# Side-chain swaps in a nanobody against a capsule biosynthesis phosphatase

The target is a CpsB/CapC family capsule biosynthesis tyrosine phosphatase from Lactobacillus delbrueckii, possibly just one domain of it: MIFQLSCEGITPVIAHPERNAQIIAEPQRLYKFVDDGGLAQVTATSLVGAFGEQVQRTAKEFVKCGLVQVVASDAHTLKNRGFGKIVVLQ

The starting nanobody, numbered sequentially along its chain: QVQLVESGGGLVQAGASLRLSCAASGSIDDDNINVFGWYRQAPGKQRELVAAIDGKYDDANYADSVKGRFTISRDRAKNMVYLQMNSLKPEDTAVYYCNFQDFGYYDHYESWGQGTQVTVSS

A model of the two together, with the target as the first chain:
């Protein structure tokens, strides 16, 4: 699915995966998504603990592992940064 | 690096309002992820995040204990960060610290103010 969207010029973006319970429990979901060409957008204030320690640790780990391509408050602002067509997945 | 100076602390009665100010000086790299925050530490407790605001989009986040009562904001022209504290409670008594974090590509750095005392009497 991600590869097909990329061929159509559409980039899928997962918004704030560090706050997603399924991804926190099973980070491999994010690893595969990024490996397949998707983007991950982390909320900047997650990094300082605004959403609690678990979210903070998860956000820091995703950044450390090279899984985060965008740090922003809102994934929809990516259109203004030259990413072209995007689909935001929550 | 960024230096921070807090002001506006004091002694007030429960239910009162108080506005803390944080003057930031030095250069901020707008290409980096950066966050201003207010933290507080009451006697015998660990320092806790009260409110944070991201440096680029001004999205604000709050601790549950202060939601609806406190507002963090910025004045970008004056390089100031504010914490408006309404409906103050004795439980809000603490030293309040301004914080700045820069998540540079290679380096994370962090700056703290010296703190300002807020005391809320019943």
């Amino acid at each position: 699915m991600i590869f097909q969207l990329s061929c159509e010029g559409i980039t899928p973006v997962i918004a704030h995966p560090e706050r997603n319970a399924q991804i926190i429990a099973e980070p491999q979901r994010l690893y595969k998504f990024v490996d397949d060409g998707g983007l991950a957008q982390v909320t900047a204030t997650s990094l300082v603990g605004a959403f609690g320690e678990q979210v903070q640790r998860t956000a820091k780990e995703f950044v450390k592992c090279g899984l985060v391509q965008v740090v922003a408050s809102d994934a929809h602002t990516l259109k203004n940064r030259g990413f072209g067509k995007i689909v935001v997945l929550q | 690096q960024v230096q921070l100076v807090e002001s506006g602390g004091g002694l007030v009665q429960a239910g009162a309002s108080l506005r803390l100010s944080c003057a930031a000086s030095g250069s901020i790299d707008d290409d980096n992820i950066n966050v201003f925050g207010w933290y507080r530490q009451a006697p015998g407790k660990q320092r806790e995040l009260v409110a944070a605001i991201d440096g680029k989009y001004d999205d604000a986040n709050y601790a549950d204990s202060v939601k609806g009562r406190f507002t963090i904001s910025r004045d970008r022209a004056k390089n100031m960060v504010y914490l408006q504290m309404n409906s103050l409670k004795p439980e809000d008594t603490a030293v309040y610290y301004c914080n700045f974090q820069d998540f540079g590509y290679y380096d994370h750095y962090e700056s703290w103010g010296q703190g300002t005392q807020v005391t809320v009497s019943s």

Every structure and every effect on binding described here comes from computation, not experiment.

1. Would the Asn61Ile variant outcompete the starting design for the target? No, it is predicted to lose badly. In the binder's CDR2 loop, Asn61 hydrogen-bonds to target Thr45 and packs against it, Ala50 and Phe51. Isoleucine's side chain cannot make that bond, which may be why no reliable pose emerges. The start remains the running best.

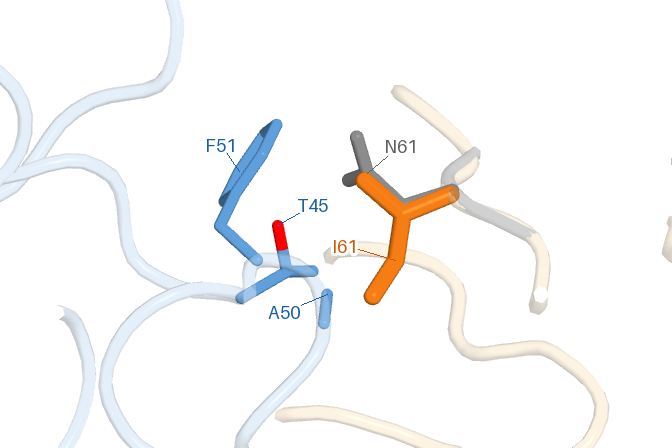
Asn61Ile overlaid on the earlier pose by target Thr45, Ala50 and Phe51, with the old side chain gray, the new one orange and the target blue. These views use one predicted model apiece and draw its polar contacts as dashes; the text counts only contacts that most of the models share.

2. Were the binder to carry Gln101Leu, how would it fare against the running best? Likely worse. Gln101, in CDR3, rests on target Val48. Leucine seems a natural partner for valine, yet the model cannot place this variant with confidence, and the contacts don't say why.

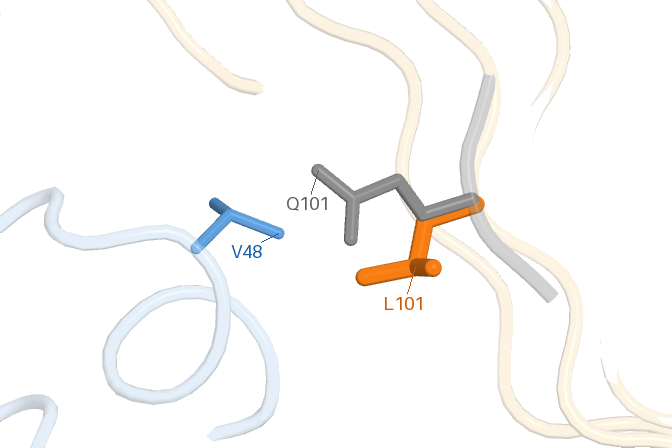
Gln101Leu overlaid on the earlier pose by target Val48.

3. Does Ala52Gln increase binding, decrease it or leave it unchanged? The prediction is a decrease. The methyl group of Ala52, in CDR2, sits against target Thr45. Glutamine is longer and polar, perhaps a poor fit for so close a contact, and it yields no dependable pose.

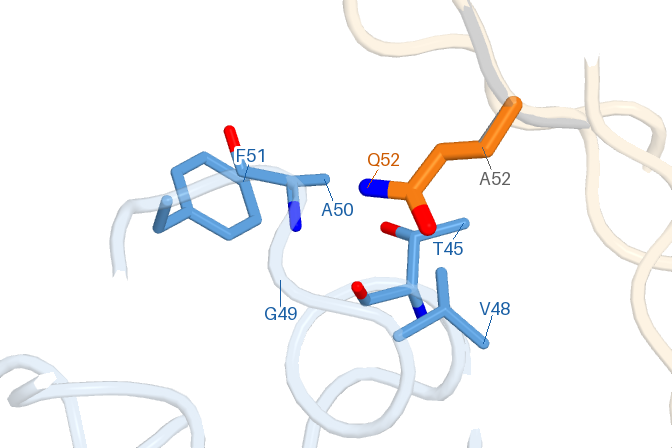
Ala52Gln overlaid on the earlier pose near target Thr45, Val48 and Ala50.

4. Does Asp54Gly loosen the binder's hold? Yes, in the model it does. Asp54 in CDR2 packs against target Ala44, whereas glycine only grazes Ala44 and Val71. The binder shifts: its Phe103 trades target Val48 for Lys60, its Ala52 leaves Thr45 and its Asn61 leaves Phe51. The aspartate may help seat the loop.

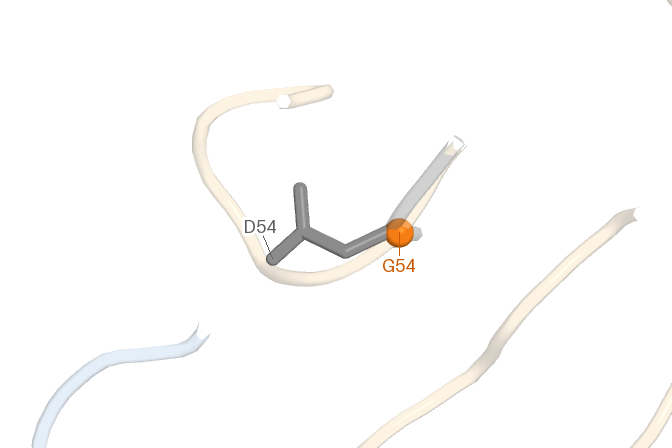
Asp54Gly, with the old binder overlaid on the new pose.

5. Would Asn34Tyr + Val35Ala + Tyr57Asp beat the running best? No, it would plausibly lose. In CDR1, Tyr34 brushes target Ala44 where asparagine had no steady contact, while Ala35 keeps Ala44 but loses valine's reach to Val48. In CDR2, Asp57 gives up tyrosine's packing on target Ala72 and Arg81. The pose moves, bringing binder Phe103 onto Ala44 and taking Ala52 off Thr45. No single swap can be blamed.

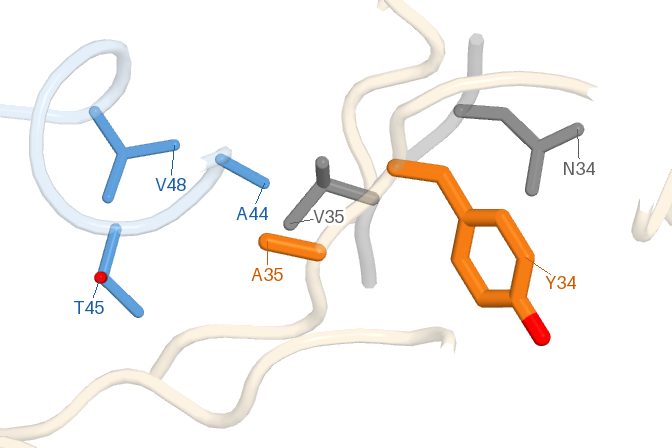
Val35Ala and Asn34Tyr near target Ala44, Thr45 and Val48.

6. How would a binder with Asp54Tyr + Tyr57Gln + Asp59Thr fare? Likely far worse than the running best, with no convincing pose. All three replaced CDR2 residues touch the target: Asp54 at Ala44, Tyr57 at Ala72 and Arg81, and Asp59 through a hydrogen bond to Ser73. This design cannot tell us which change matters.

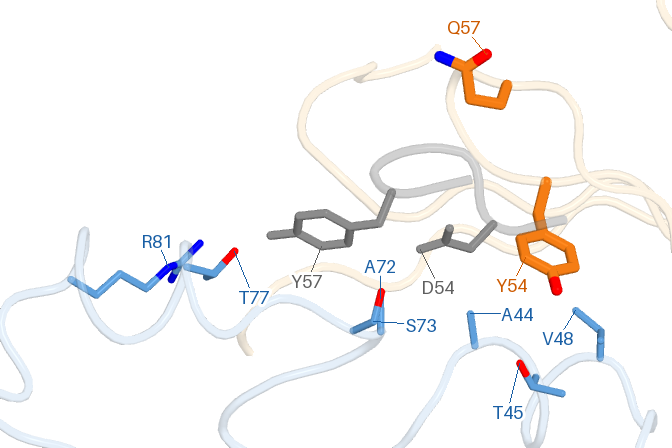
Asp54Tyr and Tyr57Gln near target Ala44, Ala72, Ser73 and Arg81.

7. Does Ala52Ser raise binding, lower it or leave it alone? Predicted binding drops sharply, and no trustworthy pose remains. Serine adds only a hydroxyl to the binder's methyl against target Thr45. Since glutamine also loses here, the spot may prefer something both small and nonpolar.

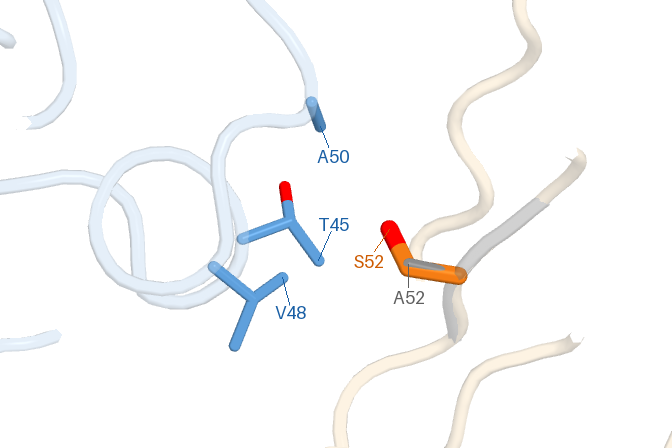
Ala52Ser overlaid on the earlier pose near target Thr45, Val48 and Ala50.

8. Does Tyr57His weaken the grip? No, the modelled grip is about the same, and the running best stands. Histidine only skims target Ala72, where tyrosine packs against both Ala72 and Arg81. Those ring contacts apparently contribute little.

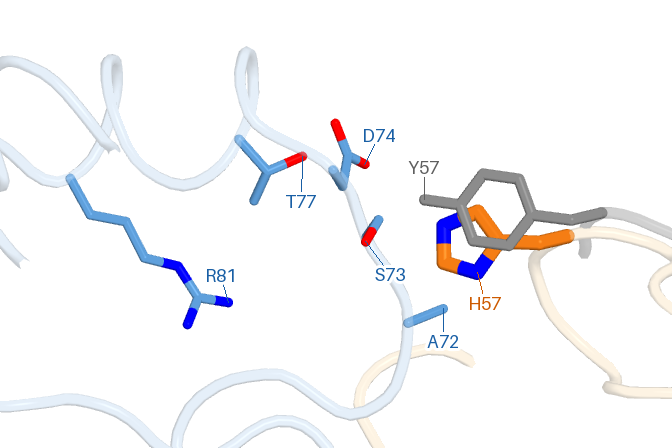
Tyr57His near target Ala72, Ser73 and Arg81.

9. Would Asp54Tyr alone outcompete the running best? No, it is expected to fall far behind, with no settled pose. A bulky ring replaces the short aspartate against target Ala44. Given the glycine result, this position seems to need a side chain, but a compact one. This swap could be enough to explain design 6.

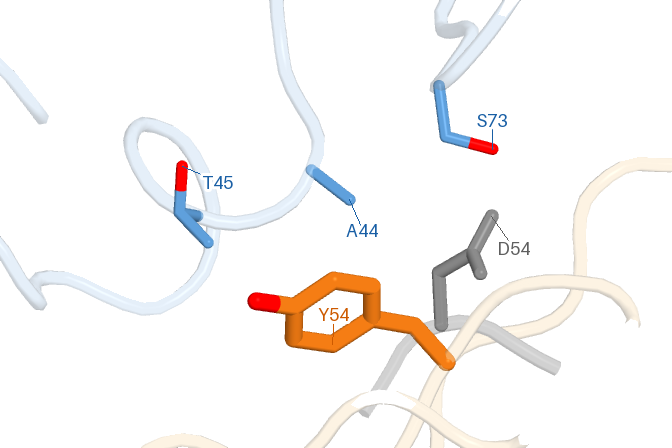
Asp54Tyr near target Ala44, Thr45 and Ser73.

10. Were the binder to carry Tyr57Met, how would it do? Likely better, and it becomes the running best. Methionine packs against target Ala72 and drops tyrosine's contact with Arg81. A flexible, nonpolar chain may settle against alanine more easily than either ring does, though the contacts alone don't explain the gain.

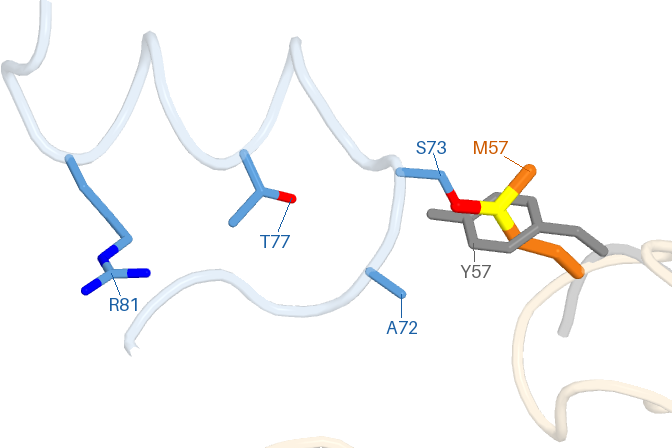
Tyr57Met near target Ala72, Ser73 and Arg81.

11. Is binding increased, decreased or unchanged by Tyr105Gln? Increased, by prediction, so the swap joins Met57 in the running best. In CDR3, Tyr105 packs against target Gly66; glutamine keeps that contact and adds Lys64. A slim polar side chain plausibly suits this spot at the end of a target helix.

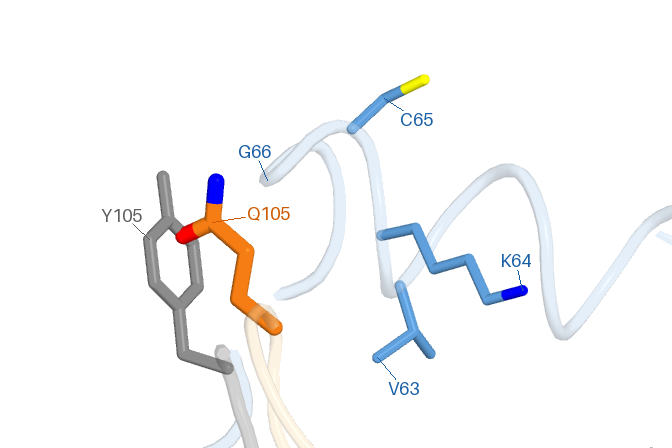
Tyr105Gln near target Lys64, Cys65 and Gly66.

12. Does Val35Trp reduce the binder's hold? Yes, the computed hold is much reduced, and the pose becomes uncertain. Val35 nestles against Ala44 and Val48, a turn apart on a target helix. Tryptophan is hydrophobic too, but probably too big for the space.

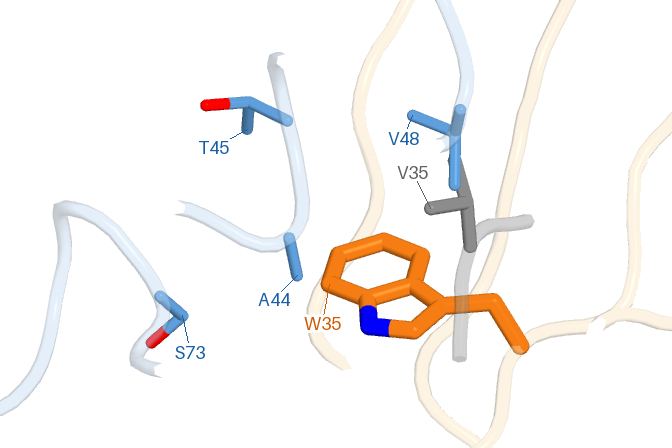
Val35Trp near target Ala44, Thr45 and Val48.

13. Would Gly104Met win out over the running best? Plausibly not; they look evenly matched, so Gly104 stays. Either residue at this CDR3 position makes only glancing contact with target Val63. Elsewhere, binder Gln105 gains a hydrogen bond to the backbone of target Lys64, and Ile33 and Met57 register packing on Val71 and Ala72 respectively, without net benefit.

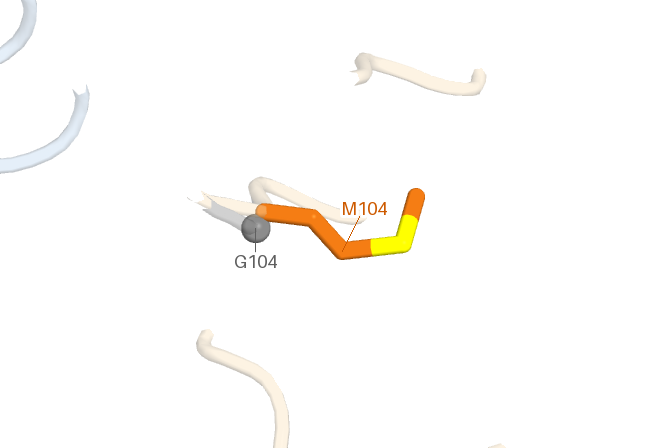
The binder's Gly104Met swap in close-up.

14. How would Val35Lys + Asn61His + Gln105Gly compare with the running best? Likely far worse, with no credible pose. Lysine brings a charge to the nonpolar target residues Ala44 and Val48, histidine alters the hydrogen-bond partner of Thr45, and glycine removes the side chain that meets Lys64 and Gly66. Any of these could contribute.

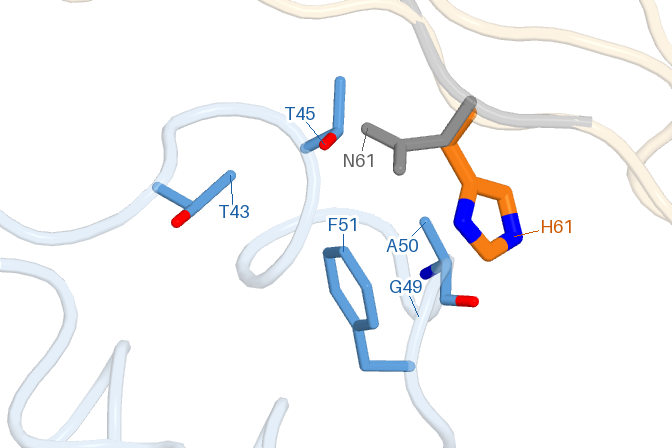
Asn61His overlaid on the earlier pose near target Thr45, Ala50 and Phe51.

15. Does Asp54Asn + Phe103Trp + Gln105Ala move binding up, down or not at all? Steeply down, the model predicts, and it cannot dock the variant reliably. The swaps remove a charge beside target Ala44, enlarge the CDR3 ring lying on Leu47 and Val48, and shorten the side chain at Lys64 and Gly66. Their effects can't be separated.

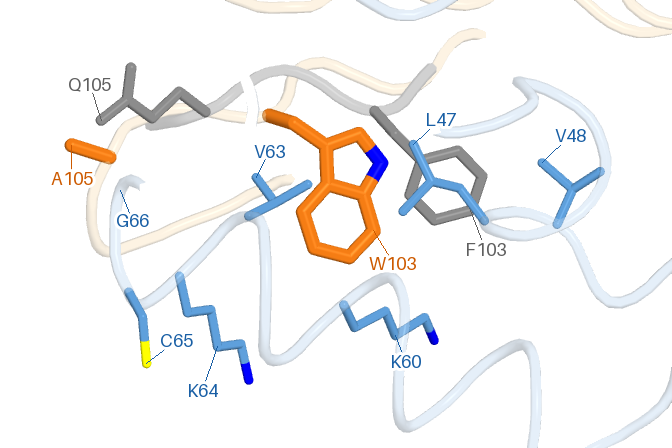
Phe103Trp and Gln105Ala near target Leu47, Val48, Lys64 and Gly66.

16. Does Ile33Tyr loosen the hold? Yes, the predicted hold is far weaker. In the running best, Ile33 of CDR1 packs against a nonpolar patch of target Ala44, Leu47 and Val70. With the larger, hydroxyl-tipped ring as the only change, no firm pose is found.

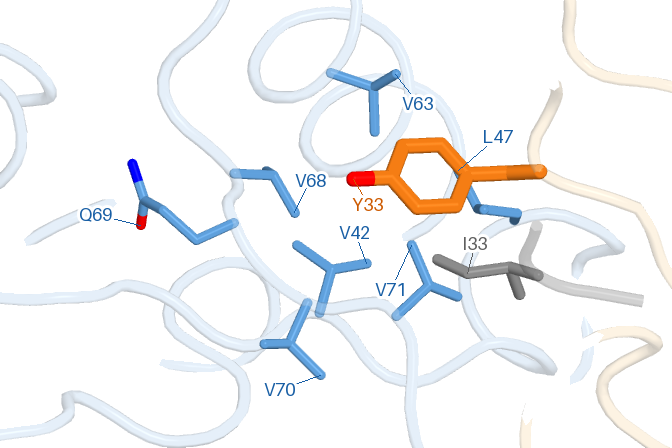
Ile33Tyr near target Val42, Leu47, Val63 and Val70.

17. Would Ile33Tyr + Lys56Tyr + Asn61Ser outcompete the running best? Yes, plausibly it would, and all three swaps carry forward. Tyr33 keeps isoleucine's three target partners, adds Gln41, Val42, Val63, Val68 and Gln69, and hydrogen-bonds to the backbones of Val42 and Gln69. In CDR2, Tyr56 packs against target Val70, which lysine hardly reaches. Ser61 keeps the hydrogen bond to Thr45 but lets go of Ala50 and Phe51, and binder Gln101 leaves Val48. Because Tyr33 loses on its own, the credit belongs to the combination; perhaps one or both companions let the ring settle in.

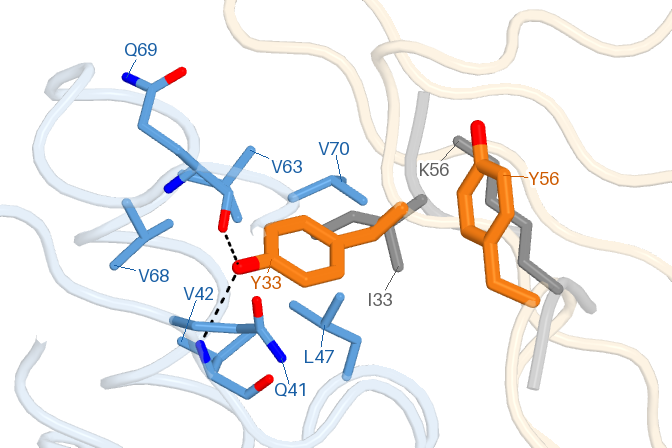
Ile33Tyr and Lys56Tyr near target Val42, Leu47, Gln69 and Val70.

18. Were the binder to carry Ala60Pro + Asp102Ser + Glu110Gln, how would it fare? Likely on par with the running best, which stays. Position 60 in CDR2 and positions 102 and 110 in CDR3 make no lasting target contact before or after, which may be why stiffening the backbone and removing two charges matter so little.

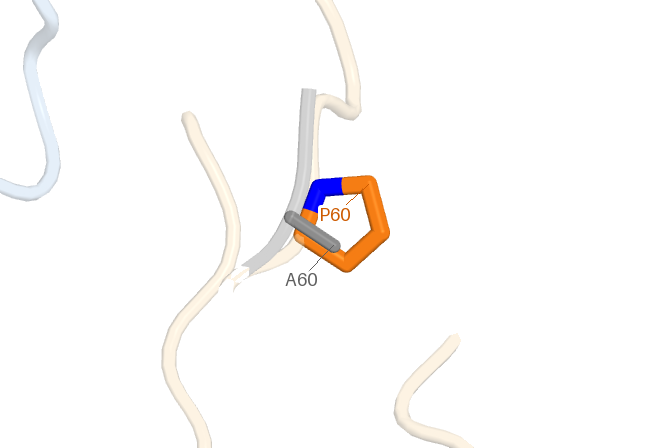
The binder's Ala60Pro swap in close-up.

The best overall is design 17, carrying Ile33Tyr + Lys56Tyr + Tyr57Met + Asn61Ser + Tyr105Gln. It is predicted to bind far better than the start, with moderate confidence in the modelled interface.

Its sequence: QVQLVESGGGLVQAGASLRLSCAASGSIDDDNYNVFGWYRQAPGKQRELVAAIDGYMDDASYADSVKGRFTISRDRAKNMVYLQMNSLKPEDTAVYYCNFQDFGQYDHYESWGQGTQVTVSS

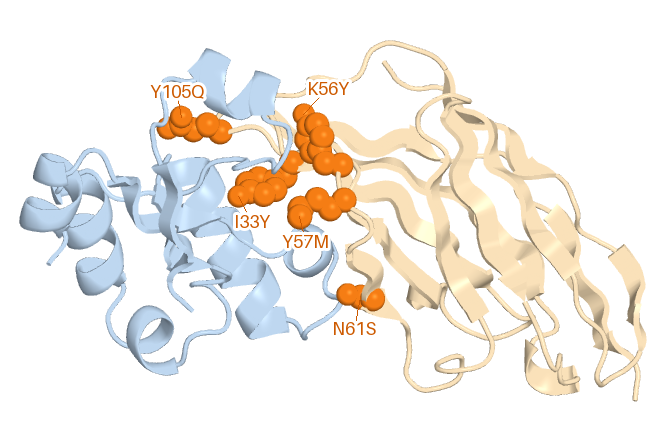
The final complex, with the target pale blue, the binder pale orange and side chains changed from the start as orange spheres.

So what does this target want? The predictions favor close packing on its helix around Ala44, Thr45, Leu47 and Val48. The binder supplies it through compact Val35, Ala52 and Asp54 and the ring of Phe103, with framework Leu49 on target Ala50 nearby. Binder position 61 appears to need a small hydrogen-bond partner for Thr45, such as serine or asparagine.

Tyrosine at binder position 33 offers the broadest contact, pairing nonpolar packing with hydrogen bonds to the target's backbone, but it is favored only in company with Tyr56 and Ser61. At the edges, the predictions favor glutamine at 105, against target Lys64 and Gly66, and methionine at 57, though the latter has no steady contact in the final model.

The swaps they advise against are bulky rings at binder positions 35 and 54, glycine at 54, larger polar side chains at 52, isoleucine at 61 and leucine at 101.